The target was the Impact N-terminal domain-containing protein from Spiroplasma: MNQLTTSDVISNTLIIKKSKFICFIQKVTSEQAAKDFIATYQANDATHNCYAYIIGKNTDIIRKYDDGEPTNTAGKPIWEVLKANNLTNIVCLVIRYYGGIKLGAGGLIRAYANSVRDCLKLTPLEPYFEEITLEVTCDISKNKTIKDGLFHYFNITSYQTTFNDSLVTFTFNLRRENKTDFINYCEVNKISYTIF

The starting binder was a 119-residue nanobody: EVQLLESGGGEVQPGGSLRLSCAASGFTFSGSSMSWYRQAPGKQREWVSHIFPKGIPTYAESVKGRFTISRDNAKNTLYLQMSSLRAEDTAVYYCARYEMVDKVYSLVWGQGTLVTVKP

The predicted pose of the binder on its target:
């Protein structure tokens, strides 16, 4: 999965056959934030305010909206561009002022899709990985063993350390896809852990 | 009757600044989106900037970072602050508004104001 590299609102304008398409995109991490973005940026004086959003680690929340365009000629094309870029945690609003020249269903699909593509070209994308938070606790004499073994094997390079008597606790993040392998490694090597 | 009257054009040296104004009447200015367009000699008229009723602006890539669109709804006036002007910015600048006629938006233009950036 990919995400936007910035939380800034990005926009682009496309003019086709007298119609103006104004695209806004933003990184959002909740459905409420996507709804708030749409409410803020929609234009009451426009012909159509069409949108799509994808939220969540498993893309569990998806919304597509045509706002009076023919069915599946706006919201679906917007969503398909987001999906083709493997994006999540994104809201995309495309505002149209209709200029009197019909584009046809195929023309609308292409116009909405191109409006989103042009907007996405203005910003880099980065990988998005679902992470889980873990704690590993061991005797302080095992400090190097944990770092040289467990952390090296899972490429863990960022962690917090706390001490309590003869125990050390490491707190760090791990990609969820590595959870099963991590549990197996800890079980085999007798390493105490907690998953949050 | 809808009227759009641009002003503030003139001659300026490269790197200079100008502020264009558009006095609007004959419609509900505060509820309308407004745009600036420009037409260079021998060229087609091109979109420059757009501002929504709520004051959210958008810009053509060629002017982003150099031009600022704004509106004063109390004075029914649209503005374009232009800075870091280049020879390529020489054009007649038009204030424009979308008007609904028979469920179709069309553009209503002002008379234009000439901006000349001396080489």

The site lay across the target's strands, where Ile22, Phe24, Ile95 and Tyr97 formed a largely hydrophobic patch near the positively charged Lys20. A helix carrying Ala39 to Tyr41 bordered it, along with loops carrying Asp45 and Tyr98 to Gly100. The nanobody reached this surface with all three CDR loops and its framework residue Trp47.

Every structure and effect described here was computed, not measured. Residues are numbered sequentially along each chain, without an antibody scheme. Each variant was made from, and compared with, the best design so far, called the working design.

## Variant 1: P53A

P53A was predicted to be inconsequential, so it was not kept. In CDR2, Pro53 had rested against the target's Asp45. Alanine made no lasting contact, while the neighbouring Lys54 gained a hydrogen bond to the backbone of target Gln42. The loss and gain may have offset each other.

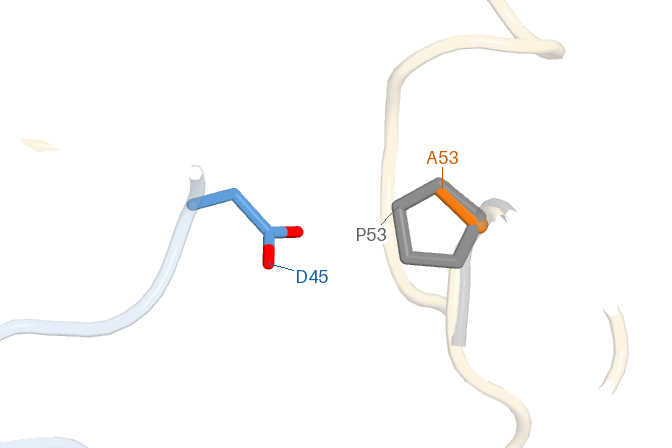
P53A beside target Asp45, with the old side chain in gray, the new one in orange and the target in blue. Dashes in these pictures mark polar contacts in a single prediction; the text counts only contacts that most of the models share.

## Variant 2: G31K and H50E

When G31K and H50E were made, predicted affinity slipped. The binder's Gly31 had only grazed target Asp45, but its His50 had hydrogen-bonded to Lys20 and lain against Ile22 and Tyr97. The variant could not be placed reliably. Glutamate might complement a lysine, but perhaps could not replace the ring's packing.

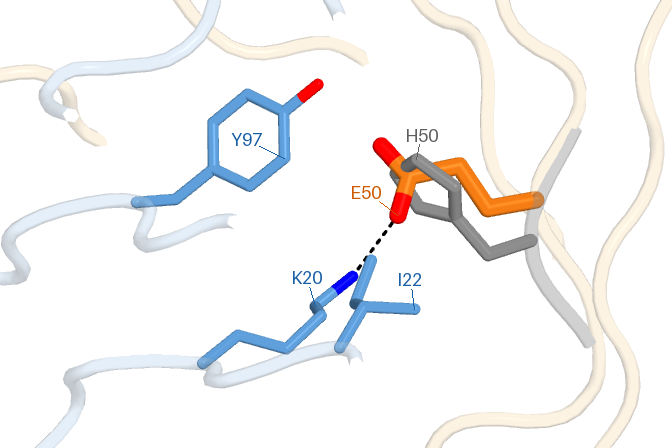
H50E with target Lys20, Ile22 and Tyr97.

## Variant 3: K54Y and Y105R

Introduced together, K54Y and Y105R compromised the modelled affinity. The binder's Lys54 had hydrogen-bonded to the backbone of target Ala39 and Thr40, and its Tyr105 had leaned on Asp45, Ala46 and Tyr97. No dependable complex emerged, and losing either the flexible donor or the aromatic ring could have been responsible.

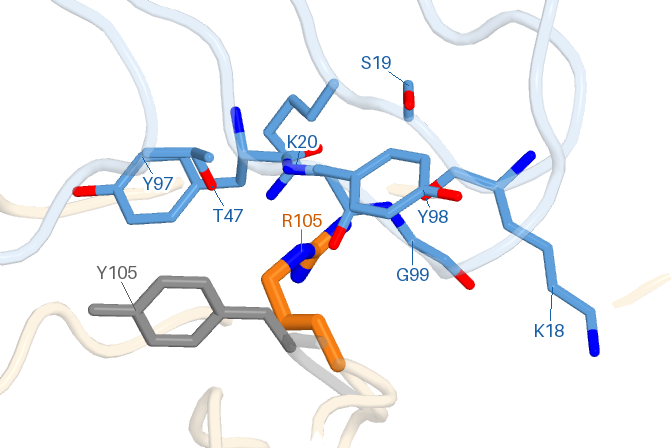
Y105R overlaid on the earlier design's pose, near target Lys18, Lys20 and Tyr97.

## Variant 4: H50S and F52M

In silico, H50S with F52M lowered affinity. The binder's Phe52 had sat among target Ile22, Phe24, Ala43, Ile95 and Tyr97, sharing part of that patch with its CDR2 neighbour His50. Replacing both rings with a short serine and a flexible methionine probably covered it less well, though the new arrangement was uncertain.

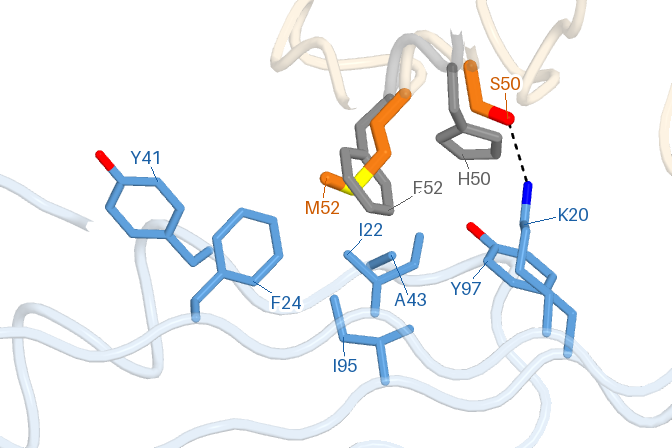
H50S and F52M with target Lys20, Ile22, Phe24 and Tyr97.

## Variant 5: F52V and T58N

With F52V and T58N in place, the nanobody was expected to bind worse. Both original CDR2 residues had touched target Ile22, and their replacements' contacts could not be established. Valine reaches less far than phenylalanine and asparagine is more polar than threonine, so either may have weakened hydrophobic packing.

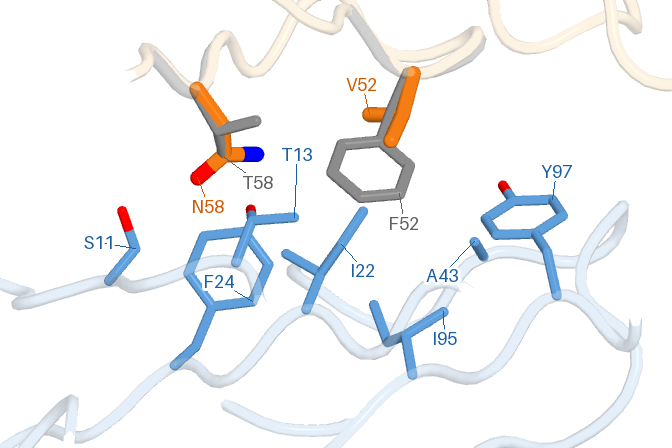
F52V and T58N overlaid on the earlier design's pose, near target Ile22, Phe24 and Tyr97.

## Variant 6: S33I and I56V

Computationally, the binder carrying S33I and I56V bound less favorably than the working design, and its position was unclear. In CDR1, Ser33 had hydrogen-bonded to target Asp45 and Tyr97, which isoleucine's side chain cannot do. Valine also shortened the binder's Ile56, which had met target Phe24 and Tyr41.

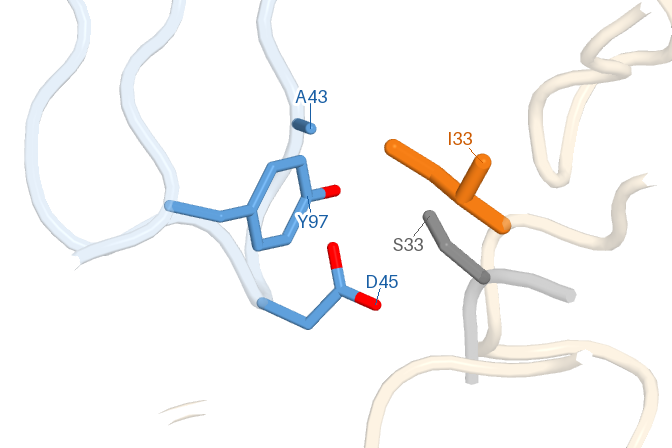
S33I with target Ala43, Asp45 and Tyr97.

## Variant 7: S33I and K54I

For S33I with K54I, the predicted effect was detrimental. The mutations removed the hydroxyl that had engaged target Asp45 and Tyr97 and the amine that had faced the target's helix. No trustworthy structure resulted, but leaving those polar partners unsatisfied was a plausible cost.

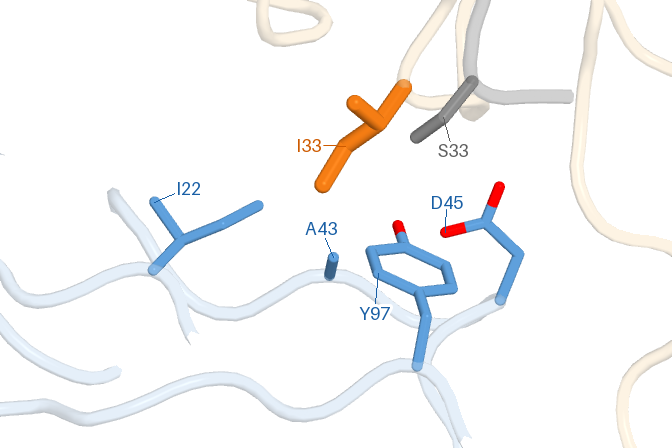
S33I with target Ile22, Ala43, Asp45 and Tyr97.

## Variant 8: V104Q

When V104Q was made, computed affinity fell. In CDR3, Val104 had nestled against the target's Tyr98, Gly99 and Gly100. Glycines let a compact side chain approach the backbone closely, which may have suited valine better than the longer, polar glutamine. The variant's own contacts remained unknown.

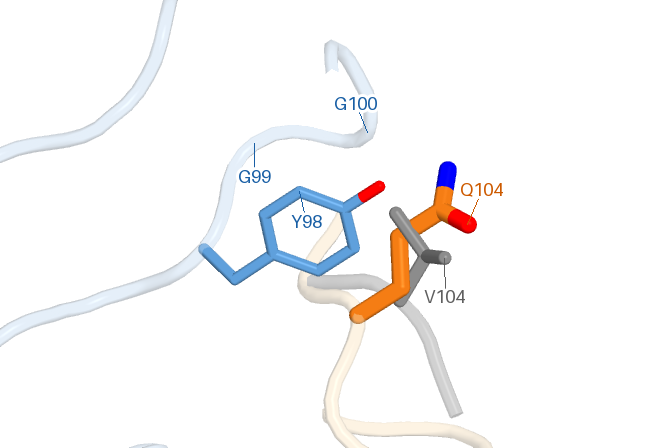
V104Q with target Tyr98, Gly99 and Gly100.

## Variant 9: F52V and Y105F

Brought into the binder, F52V and Y105F reduced predicted affinity and left the complex ill defined. The first removed the ring covering the hydrophobic patch. The second kept a ring but dropped the hydroxyl that had bonded to the backbone of target Asp45. Their effects could not be separated.

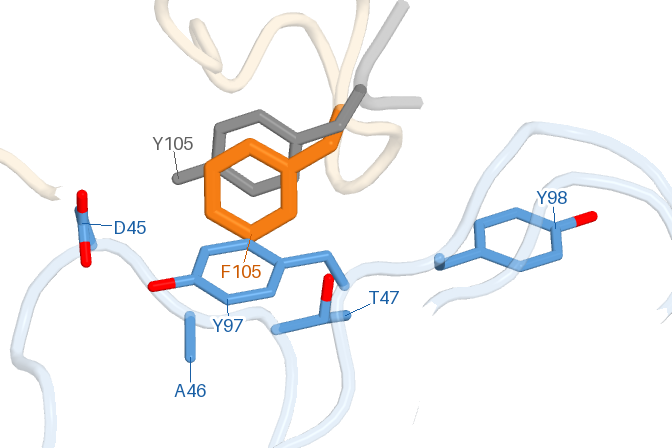
Y105F with target Asp45, Ala46 and Tyr97.

## Variant 10: Y105I

In silico, Y105I weakened binding. The binder's Tyr105 had combined packing, a side-chain hydrogen bond and a backbone pairing with target Tyr98. Isoleucine could in principle preserve that pairing, yet no convincing complex formed, suggesting that the tyrosine side chain itself mattered.

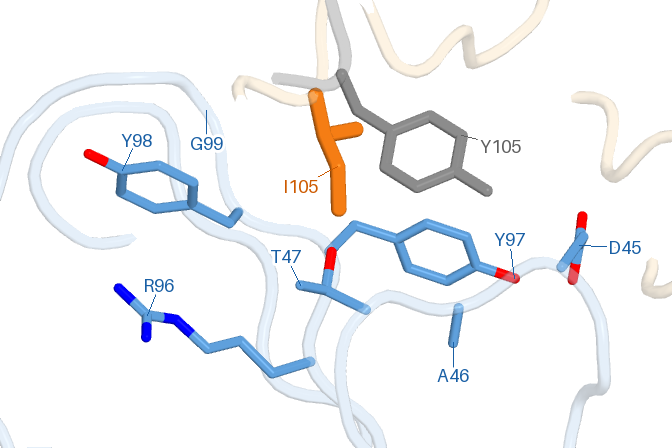
Y105I overlaid on the earlier design's pose, near target Asp45, Tyr97 and Tyr98.

## Variant 11: P53I and Y105F

With P53I and Y105F in place, the nanobody was predicted to bind worse. Both original residues had contacted target Asp45, and the new geometry was unresolved. The earlier tolerance of alanine at binder position 53 cast suspicion on the missing hydroxyl, although a bulkier isoleucine could also have crowded the site.

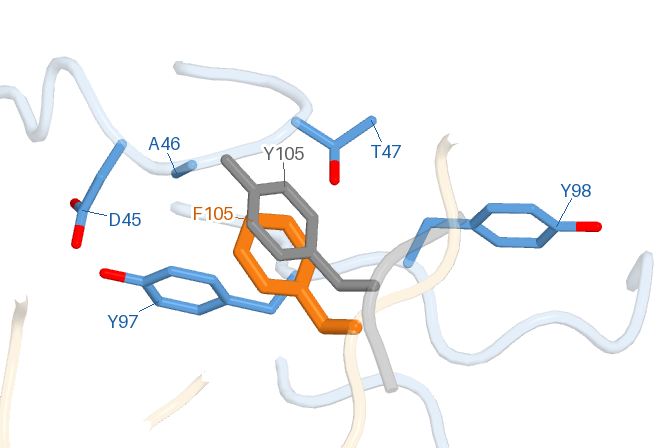
Y105F with target Asp45, Thr47, Tyr97 and Tyr98.

## Variant 12: T58H

Computationally, the T58H binder compared unfavorably with the working design, which was still the starting sequence. Its Thr58 had lain against target Ile22. Histidine is larger and still polar, so it may have fitted poorly there, though no reliable structure was available to show this.

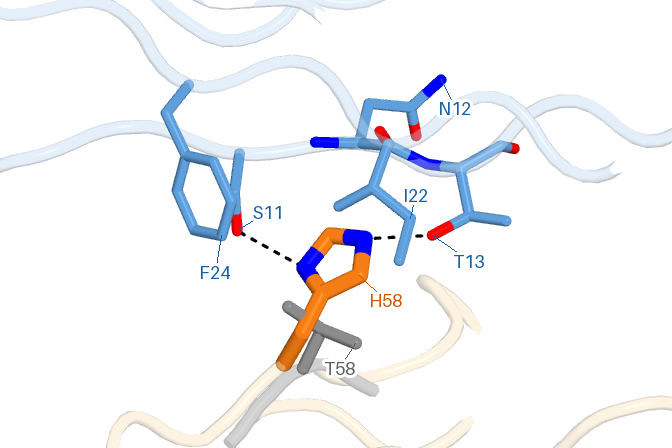
T58H with target Ser11, Thr13, Ile22 and Phe24.

## Variant 13: K54R and Y98D

K54R with Y98D was predicted to be highly beneficial, and this variant became the working design. The binder's Arg54 kept the hydrogen bonding that lysine had provided to the backbone of target Ala39 and Thr40. In CDR3, the binder's own Tyr98 had hydrogen-bonded to target Lys20 and packed against it and Tyr97. Aspartate still touched Tyr97 but formed a salt bridge with Lys20.

Pairing that positive charge with a negative one was the most visible explanation for the gain. Neither mutation was tried alone, however, so arginine may have contributed too.

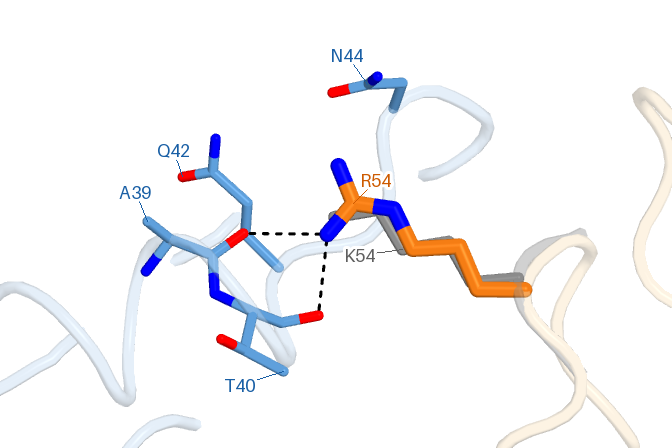
K54R with target Ala39, Thr40, Gln42 and Asn44.

## Variant 14: F52L

When F52L was made, modelled affinity dropped sharply, and the nanobody no longer had a well-defined position. Leucine is hydrophobic too, but lacks the broad, flat face that phenylalanine had presented to target Ile22, Phe24 and Tyr97. This single mutation suggested that the patch needed size and shape as well as a nonpolar surface.

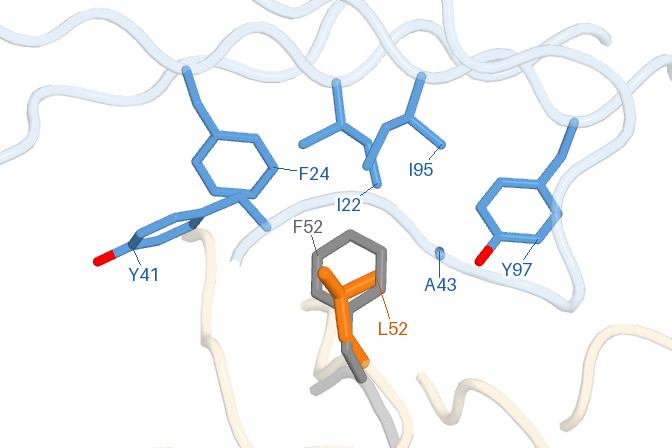
F52L with target Ile22, Phe24, Ile95 and Tyr97.

## Variant 15: T58V

Introduced into the binder, T58V improved predicted affinity and was carried forward. In the working design, Thr58 had only brushed target Ser11, Thr13 and Ile22, whereas valine settled against Ile22 and Phe24. Exchanging a hydroxyl for a methyl group barely changes size, and probably made a better match for these hydrophobic neighbours.

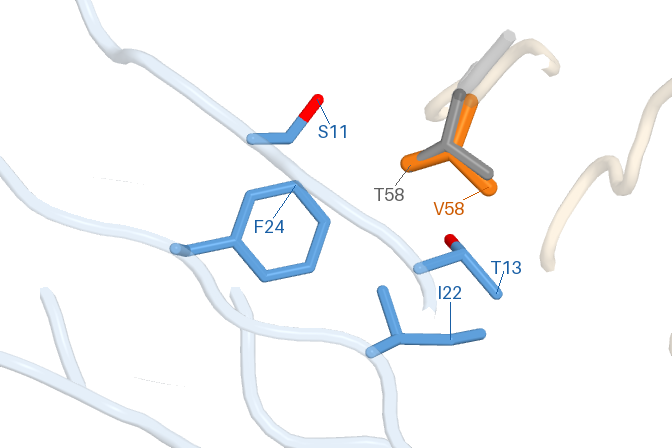
T58V with target Ser11, Thr13, Ile22 and Phe24.

## Variant 16: V58T and Y105R

In silico, V58T with Y105R lowered affinity greatly and left no credible complex. The first mutation undid the previous gain. The second removed a tyrosine that by now hydrogen-bonded to target Lys20 and rested on Tyr97 and Gly99. Arginine may also have brought an unwelcome positive charge close to that lysine.

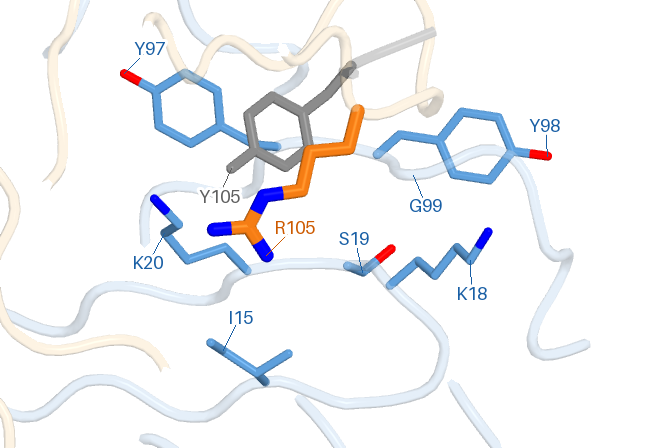
Y105R overlaid on the earlier design's pose, near target Lys18, Lys20, Tyr97 and Gly99.

## Variant 17: K103Y and V104H

With K103Y and V104H in place, the nanobody was expected to bind far worse. Its Lys103 had only skimmed target Tyr98, while its Val104 had fitted against the glycine-containing loop. The new contacts were uncertain. As with glutamine, a larger polar residue at position 104 may have been the problem, but K103Y could not be ruled out.

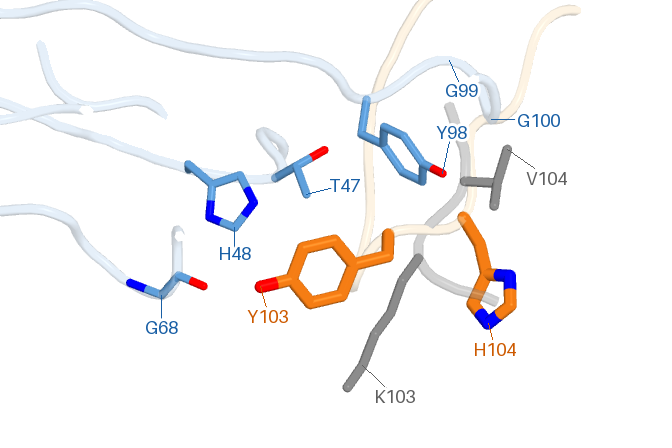
K103Y and V104H overlaid on the earlier design's pose, near target Tyr98, Gly99 and Gly100.

## What the target wanted

The best design carried K54R, T58V and Y98D, had a confidently modelled interface, and was predicted to bind far better than the start.

Its sequence was: EVQLLESGGGEVQPGGSLRLSCAASGFTFSGSSMSWYRQAPGKQREWVSHIFPRGIPVYAESVKGRFTISRDNAKNTLYLQMSSLRAEDTAVYYCARDEMVDKVYSLVWGQGTLVTVKP

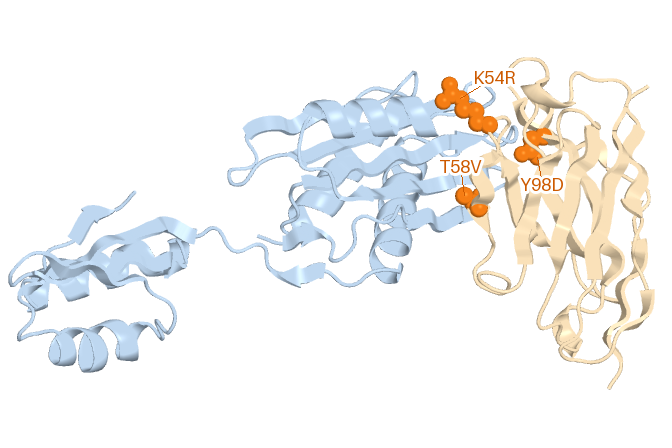
The whole final complex, with the target in pale blue, the binder in pale orange and the side chains that differ from the start as orange spheres.

The predictions favored a binder that covered the target's hydrophobic patch with closely fitting side chains. That meant phenylalanine at binder position 52, where even leucine fell far short, and a small nonpolar valine at 58. They also favored aspartate at 98, facing target Lys20, together with arginine at 54, reaching the backbone of the target's helix. In CDR3, compact Val104 and aromatic Tyr105 fared better than the replacements tried.

The binder's Ser33, His50 and Ile56 also looked worth keeping for their hydrogen bonds or packing, although they were only changed alongside other residues. Position 53 tolerated alanine. The predictions argued against removing the rings at 52 and 105, putting larger polar residues at 58 or 104, and, more tentatively, trading hydrogen-bonding side chains for hydrophobic ones or adding positive charge near target Lys20.